# Fitting a minibinder to a conserved mycobacterial protein

This site on a conserved protein from Mycobacterium poses a problem of mixed chemistry. Aromatic and aliphatic side chains lie near charges of both signs and exposed backbone groups, so a binder must cover nonpolar surface while compensating the polar groups it takes out of water.

Target sequence: MWAGYRWAMSVELTQEVSARLTSDLYGWLTTVARSGQPVPRLVWFYFDGTDLTVYSMPQAAKVAHITAHPQVSLNLDSDGNGAGIIVVGGTAAVVATDVDCRDDAPYWAKYREDAAKFGLTEAIAAYSTRLKITPTRVWTTPTG

Starting binder, a helical design of 63 residues: MTEEEKEDELLDEISDNPKGLMLYFLDKYMKKAKTPEEKAAGKKKAHEAFMAYPERLKKWLER

Predicted complex (target, then binder):
Amino acid sequence: MWAGYRWAMSVELTQEVSARLTSDLYGWLTTVARSGQPVPRLVWFYFDGTDLTVYSMPQAAKVAHITAHPQVSLNLDSDGNGAGIIVVGGTAAVVATDVDCRDDAPYWAKYREDAAKFGLTEAIAAYSTRLKITPTRVWTTPTG
Amino acid sequence: MTEEEKEDELLDEISDNPKGLMLYFLDKYMKKAKTPEEKAAGKKKAHEAFMAYPERLKKWLER
């Protein structure tokens, strides 16, 4: 049913927003629990120019949340002075299960060095559910 | 609430960030390590705890 979001179109992102989504290592992904409670969780993500990819443990709460309620928000850190704000609104879906994120070459290129520093190179296999976030809205402020 | 239950609540909240989860276990098992041997043992325990965590989370959610 949601493969054809009735009238929705992908949002075009500016070069500045795309650059930040490419370079920033962490985002706060907010999903909506069955109760209606927004739940923000810090995640790794990869932006391919159009969509974002997140890998999750299969049993993580956010997987159940997006299955029941696909609307999500992802925001980056501010510039530390209340500016440089980027918030992406969109929808999320599970697009693969039982996969190895290390086989996703662009994703792994972004995170392999950080993973090695913290002894995660083998352990990251636990994050075997691939989520895709399709942006539909973006809110920004300039840097301060 | 028991100390273990408090820990499980925290771990559930941070586990979506792989680095944050590993840092938690590294801090827990290495913060008093002084010698190279103690540091190596602490890193091993942290890695083992991380590797065991998916099953621990499953049990926490099923309670």

At the outset, binder Asp12 and Asp16 face a basic patch formed by target Arg41 and Lys62. Binder Pro18, Met22, Leu23 and Phe50 cover a hydrophobic surface, and the end of the third helix follows the target loop bearing Met57 and Gln59. Below, residues belong to the binder unless assigned to the target.

All structures and binding effects described here are inferred by computation, not observed.

## Phenylalanine 50 to glycine and leucine 61 to histidine

Predicted binding is reduced, and the starting design remains the current lead. Gly50 gives up the phenyl ring's contacts with target Leu120, Ala123 and Tyr127, while His61 gains a hydrogen bond to the backbone of target Gln59. The lost hydrophobic cover probably outweighs that gain, although the two effects are not separated.

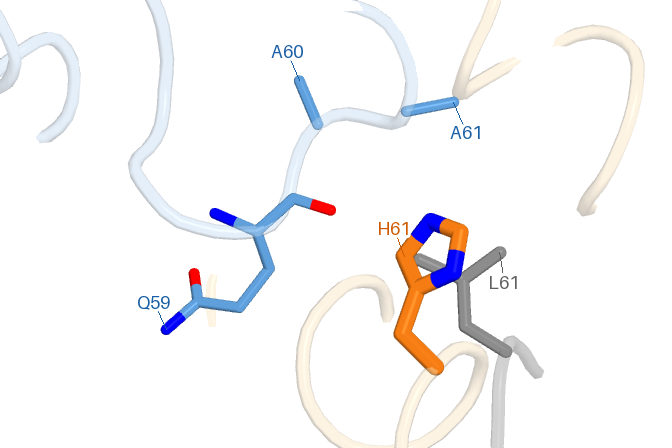
Leucine 61 to histidine beside target Gln59, Ala60 and Ala61, with the old side chain gray, the new one orange and the target blue. Each close-up shows one of several predicted models, with close polar atoms joined by dashes; some don't hold up in repeat predictions, and the text doesn't count them.

## Aspartate 12 to threonine and glutamate 13 to leucine

This candidate ranks better and becomes the current lead. In the first helix, Thr12 loses a salt bridge and a hydrogen bond to target Arg41, and Leu13 only grazes target Val39, Pro40 and Arg41. These contacts do not explain the gain.

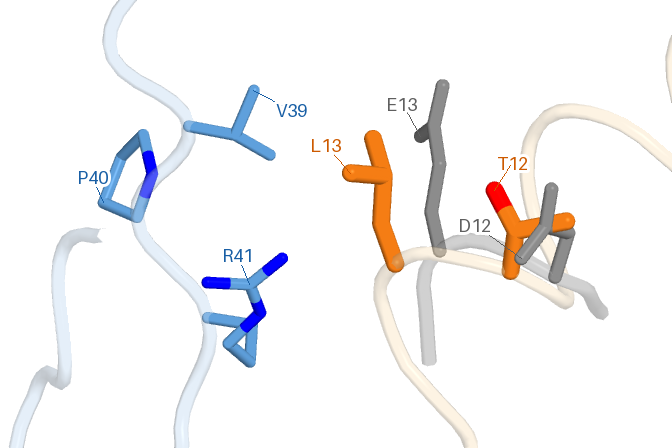
Aspartate 12 to threonine and glutamate 13 to leucine, near target Val39, Pro40 and Arg41.

## Asparagine 17 to methionine and histidine 47 to tyrosine

The pair is inferior by the score. Met17, in a loop, keeps the backbone hydrogen bond with target Leu42 but trades a hydrogen bond to target Trp44 for broader nonpolar contact. Tyr47 stays at the fringe. The loop may suit a small polar residue, though either substitution could be responsible.

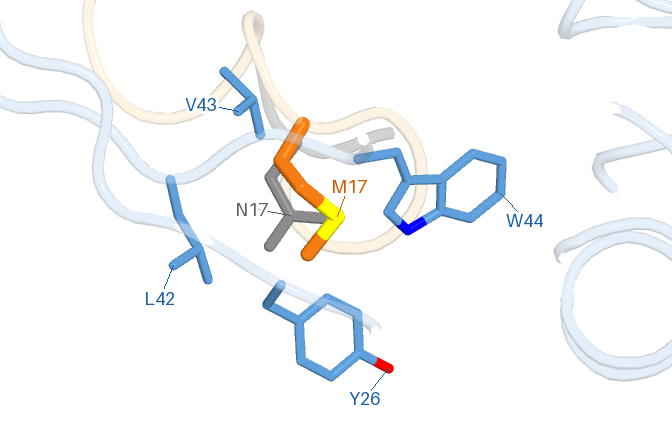
Asparagine 17 to methionine among target Tyr26, Leu42, Val43 and Trp44.

## Aspartate 16 to leucine

Predicted binding is greatly reduced. Asp16, at the end of the first helix, forms salt bridges with target Arg41 and Lys62. Leucine is similar in size but uncharged and loses both, which suggests that this patch needs a countercharge.

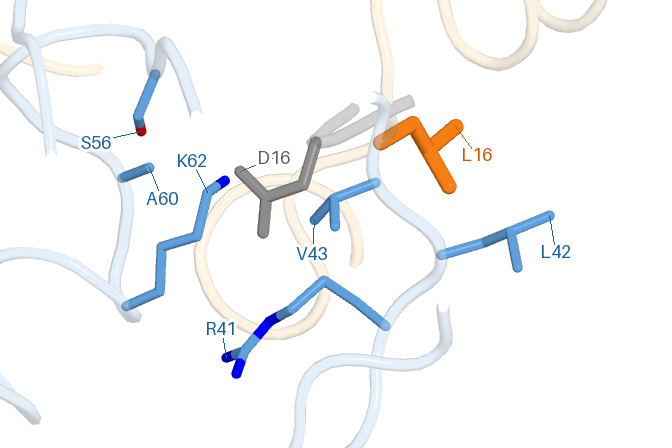
Aspartate 16 to leucine, near target Arg41 and Lys62.

## Aspartate 16 to tryptophan and proline 18 to arginine

The candidate ranks far worse and cannot be placed reliably on the target. Its contacts are therefore unknown, but it removes the bridging carboxylate and puts a charge where proline nestles against target Trp44, Ile124 and Tyr127. Either change could be damaging.

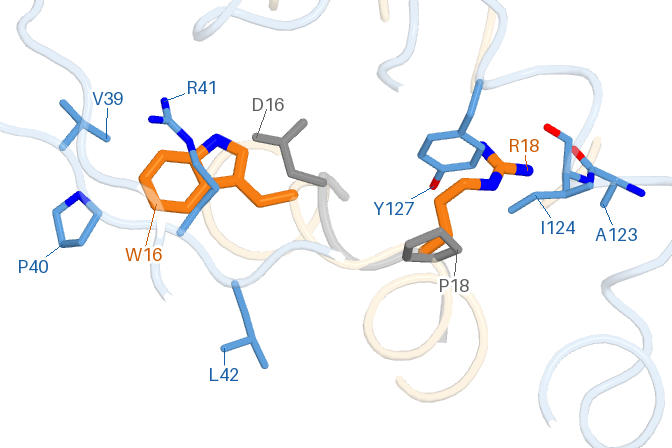
Aspartate 16 to tryptophan and proline 18 to arginine, laid onto the earlier pose near target Arg41, Ile124 and Tyr127.

## Leucine 21 to histidine

By the score, this substitution is far inferior. Leu21, in the second helix, only brushes target Met57 and Tyr127, whereas histidine rests against the first and hydrogen-bonds to the second. However, Asn17 loses its hydrogen bonds to target Leu42 and Trp44, and Lys19 loses one to target Tyr26. The new interactions may pull the neighboring segment out of position.

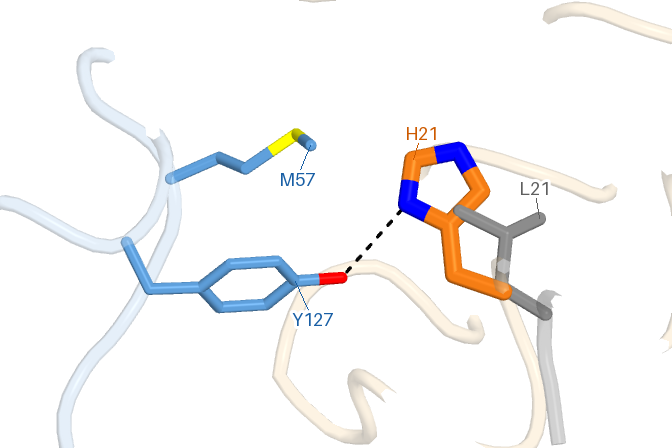
Leucine 21 to histidine beside target Met57 and Tyr127.

## Proline 18 to isoleucine

Predicted binding is sharply reduced, and no dependable bound arrangement emerges. Isoleucine is also nonpolar, so hydrophobicity alone seems insufficient against target Trp44, Ile124 and Tyr127. Proline's compact ring probably both fits this surface and fixes the start of the second helix.

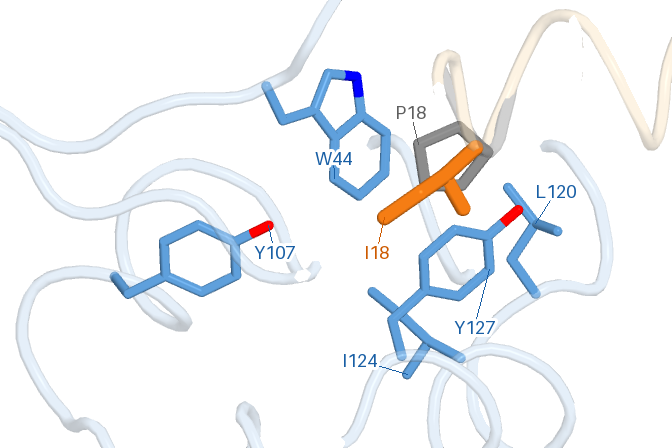
Proline 18 to isoleucine, with target Trp44, Ile124 and Tyr127.

## Leucine 61 to arginine

Predicted binding is improved, and the candidate becomes the current lead. Leucine merely lies against target Gln59, whereas arginine hydrogen-bonds to its backbone and contacts target Ala61. Leu57 also gains contact with target Met57. A long hydrogen-bond donor appears well suited to this loop's exposed backbone.

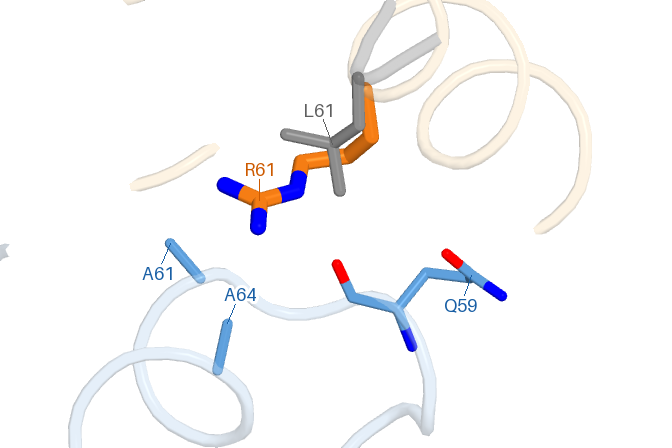
Leucine 61 to arginine near target Gln59, Ala61 and Ala64.

## Alanine 40 to glutamate

The ranking is essentially unchanged, and alanine is retained. Neither side chain makes lasting contact with the target from this part of the third helix, so the added charge presumably stays in water.

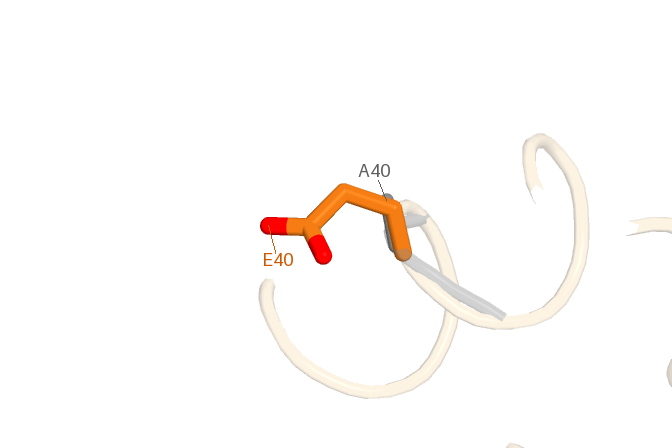
Alanine 40 to glutamate, with no target residue close enough to draw.

## Threonine 12 to aspartate and isoleucine 14 to valine

Together these rank worse than the current lead. The restored Asp12 hydrogen-bonds to the backbone of target Ala61 without recovering its original salt bridge, and position 14 stays clear of the target. Partly dehydrating an unpaired carboxylate may cost more than the bond returns, but valine's share is unresolved.

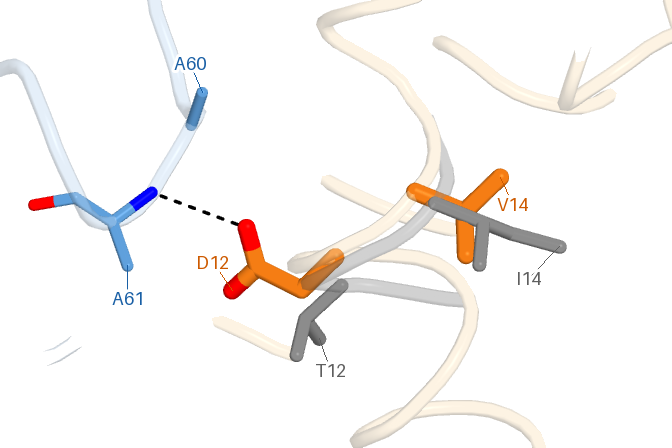
Threonine 12 to aspartate and isoleucine 14 to valine, with target Ala60 and Ala61.

## Leucine 57 to tyrosine

This candidate is far inferior by the score. Tyrosine gives up leucine's contact with target Met57 and hydrogen-bonds to the backbone of target Gln59 and Ala61. Arg61 loses its own backbone bond, shifts to the side chain of target Gln59 and leaves target Ala61. The two binder residues seem to compete for one loop.

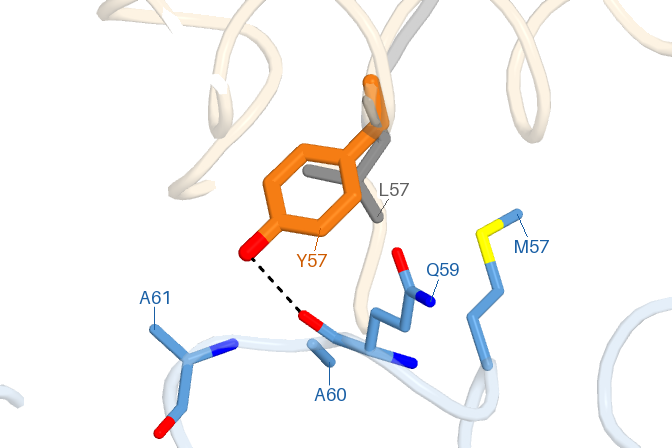
Leucine 57 to tyrosine alongside target Met57, Gln59, Ala60 and Ala61.

## Histidine 47 to asparagine and tyrosine 53 to valine

With both substitutions, predicted binding is reduced. Position 47 loosens its contact with target Gly119, while Val53 still reaches target Met57. Farther away, Asn17 and Lys19 lose hydrogen bonds to target Trp44 and Tyr26, respectively. Smaller side chains in the third helix may alter how the whole binder sits.

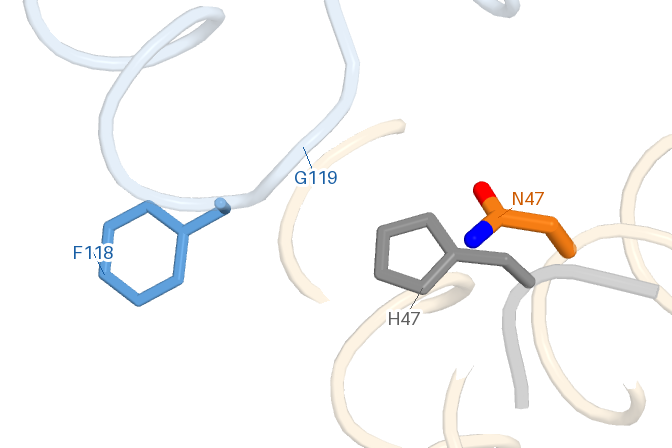
Histidine 47 to asparagine near target Phe118 and Gly119.

## Asparagine 17 to phenylalanine and proline 54 to isoleucine

The combination ranks far worse. Phe17 spreads across target Tyr26, Leu42, Val43 and Trp44 but forfeits the backbone and side-chain hydrogen bonds of Asn17. Ile54 preserves contact with target Met57. As with methionine, bulk at position 17 seems a poor exchange for polar bonding, though removing Pro54 may also matter.

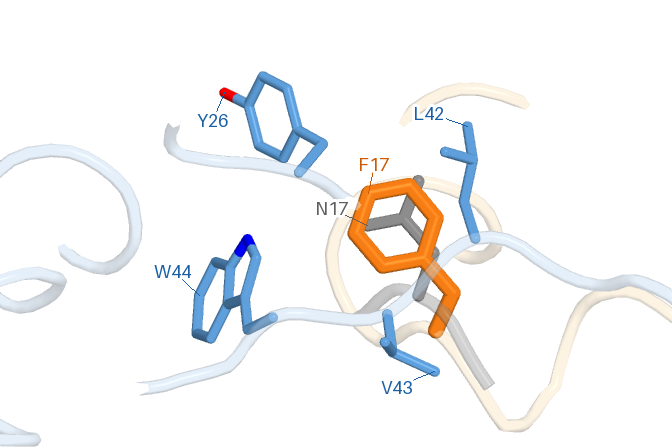
Asparagine 17 to phenylalanine among target Tyr26, Leu42, Val43 and Trp44.

## Aspartate 16 to asparagine and tyrosine 53 to valine

Predicted binding is much reduced. Asn16 still lies against target Arg41 and Lys62, but a hydrogen bond to the lysine replaces the salt bridges. Val53 stays on target Met57, while Leu57 and Arg61 lose nonpolar contacts. The result again points to the charge at position 16, with valine a possible contributor.

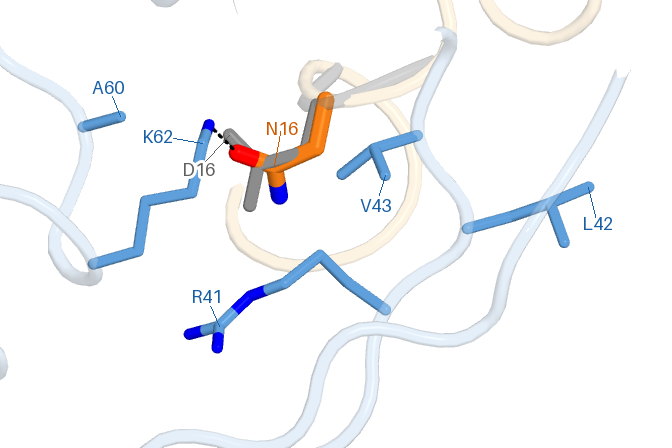
Aspartate 16 to asparagine beside target Arg41 and Lys62.

## Arginine 61 to proline

Proline is far inferior by the score. It cannot donate the hydrogen bond to the backbone of target Gln59, and contact with target Ala61 also disappears. It may distort the end of the helix as well.

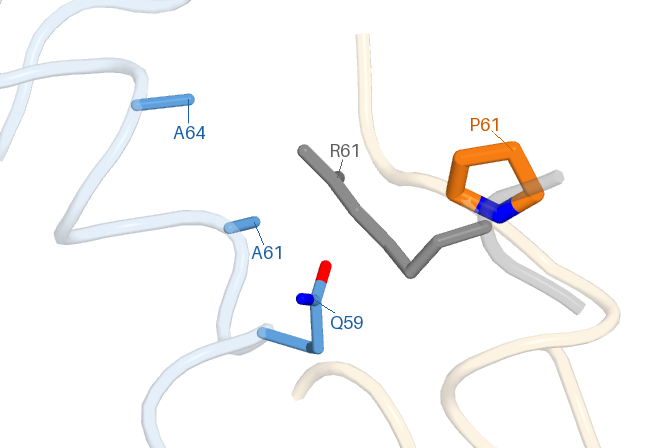
Arginine 61 to proline near target Gln59, Ala61 and Ala64.

## Isoleucine 14 to valine and glycine 20 to threonine

This pair is superior by the score and becomes the current lead. Val14 remains off the interface, Thr20 lightly touches target Leu42, and Asn17 loses its hydrogen bond to target Trp44. The contacts offer little explanation. Replacing a flexible glycine might steady the second helix, but neither substitution is tested alone.

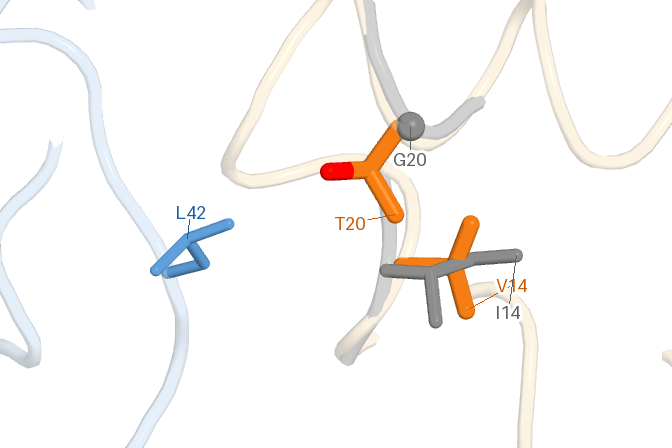
Isoleucine 14 to valine and glycine 20 to threonine, with target Leu42.

## Histidine 47 to serine

Predicted binding is about unchanged, so histidine stays. Serine loses only a glancing contact with target Gly119, consistent with a peripheral position that contributes little.

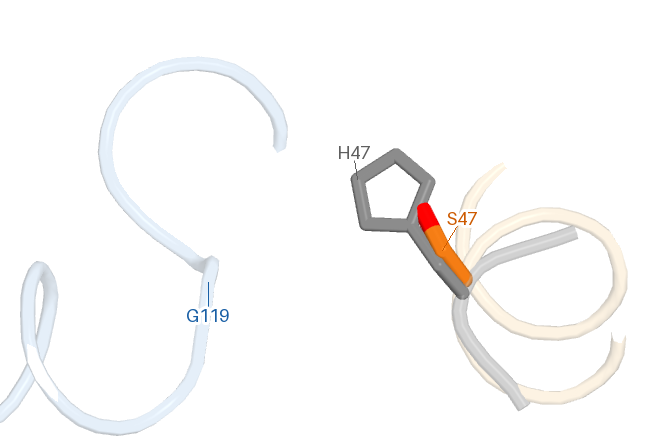
Histidine 47 to serine near target Gly119.

## The resulting design and what the site favors

The best design combines aspartate 12 to threonine, glutamate 13 to leucine, isoleucine 14 to valine, glycine 20 to threonine and leucine 61 to arginine. It ranks far better than the start, and its interface is predicted with confidence.

Final sequence: MTEEEKEDELLTLVSDNPKTLMLYFLDKYMKKAKTPEEKAAGKKKAHEAFMAYPERLKKWRER

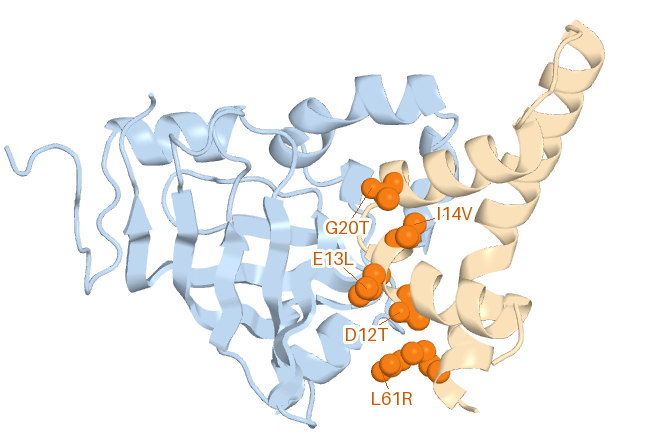
The final complex, with the target pale blue, the binder pale orange and the substituted side chains as orange spheres.

The predictions favor a closely specified central segment: a carboxylate at position 16 for target Arg41 and Lys62, a small polar residue at 17 whose backbone pairs with target Leu42, and proline at 18 against target Trp44, Ile124 and Tyr127. Phe50 extends the nonpolar cover. Met22 and Leu23 add to it, and Lys19 pairs with target Asp114, although these three are never varied.

Along the target loop bearing Met57 and Gln59, the predictions favor leucine at binder position 57 and a long donor, arginine, at 61. Positions 40 and 47 appear more tolerant. The predictions disfavor neutralizing Asp16, replacing Pro18, placing proline at 61 and, less certainly, enlarging Asn17 or stripping away the ring of Phe50. They also disfavor new hydrogen bonds, such as those from His21 or Tyr57, that come at the expense of existing ones.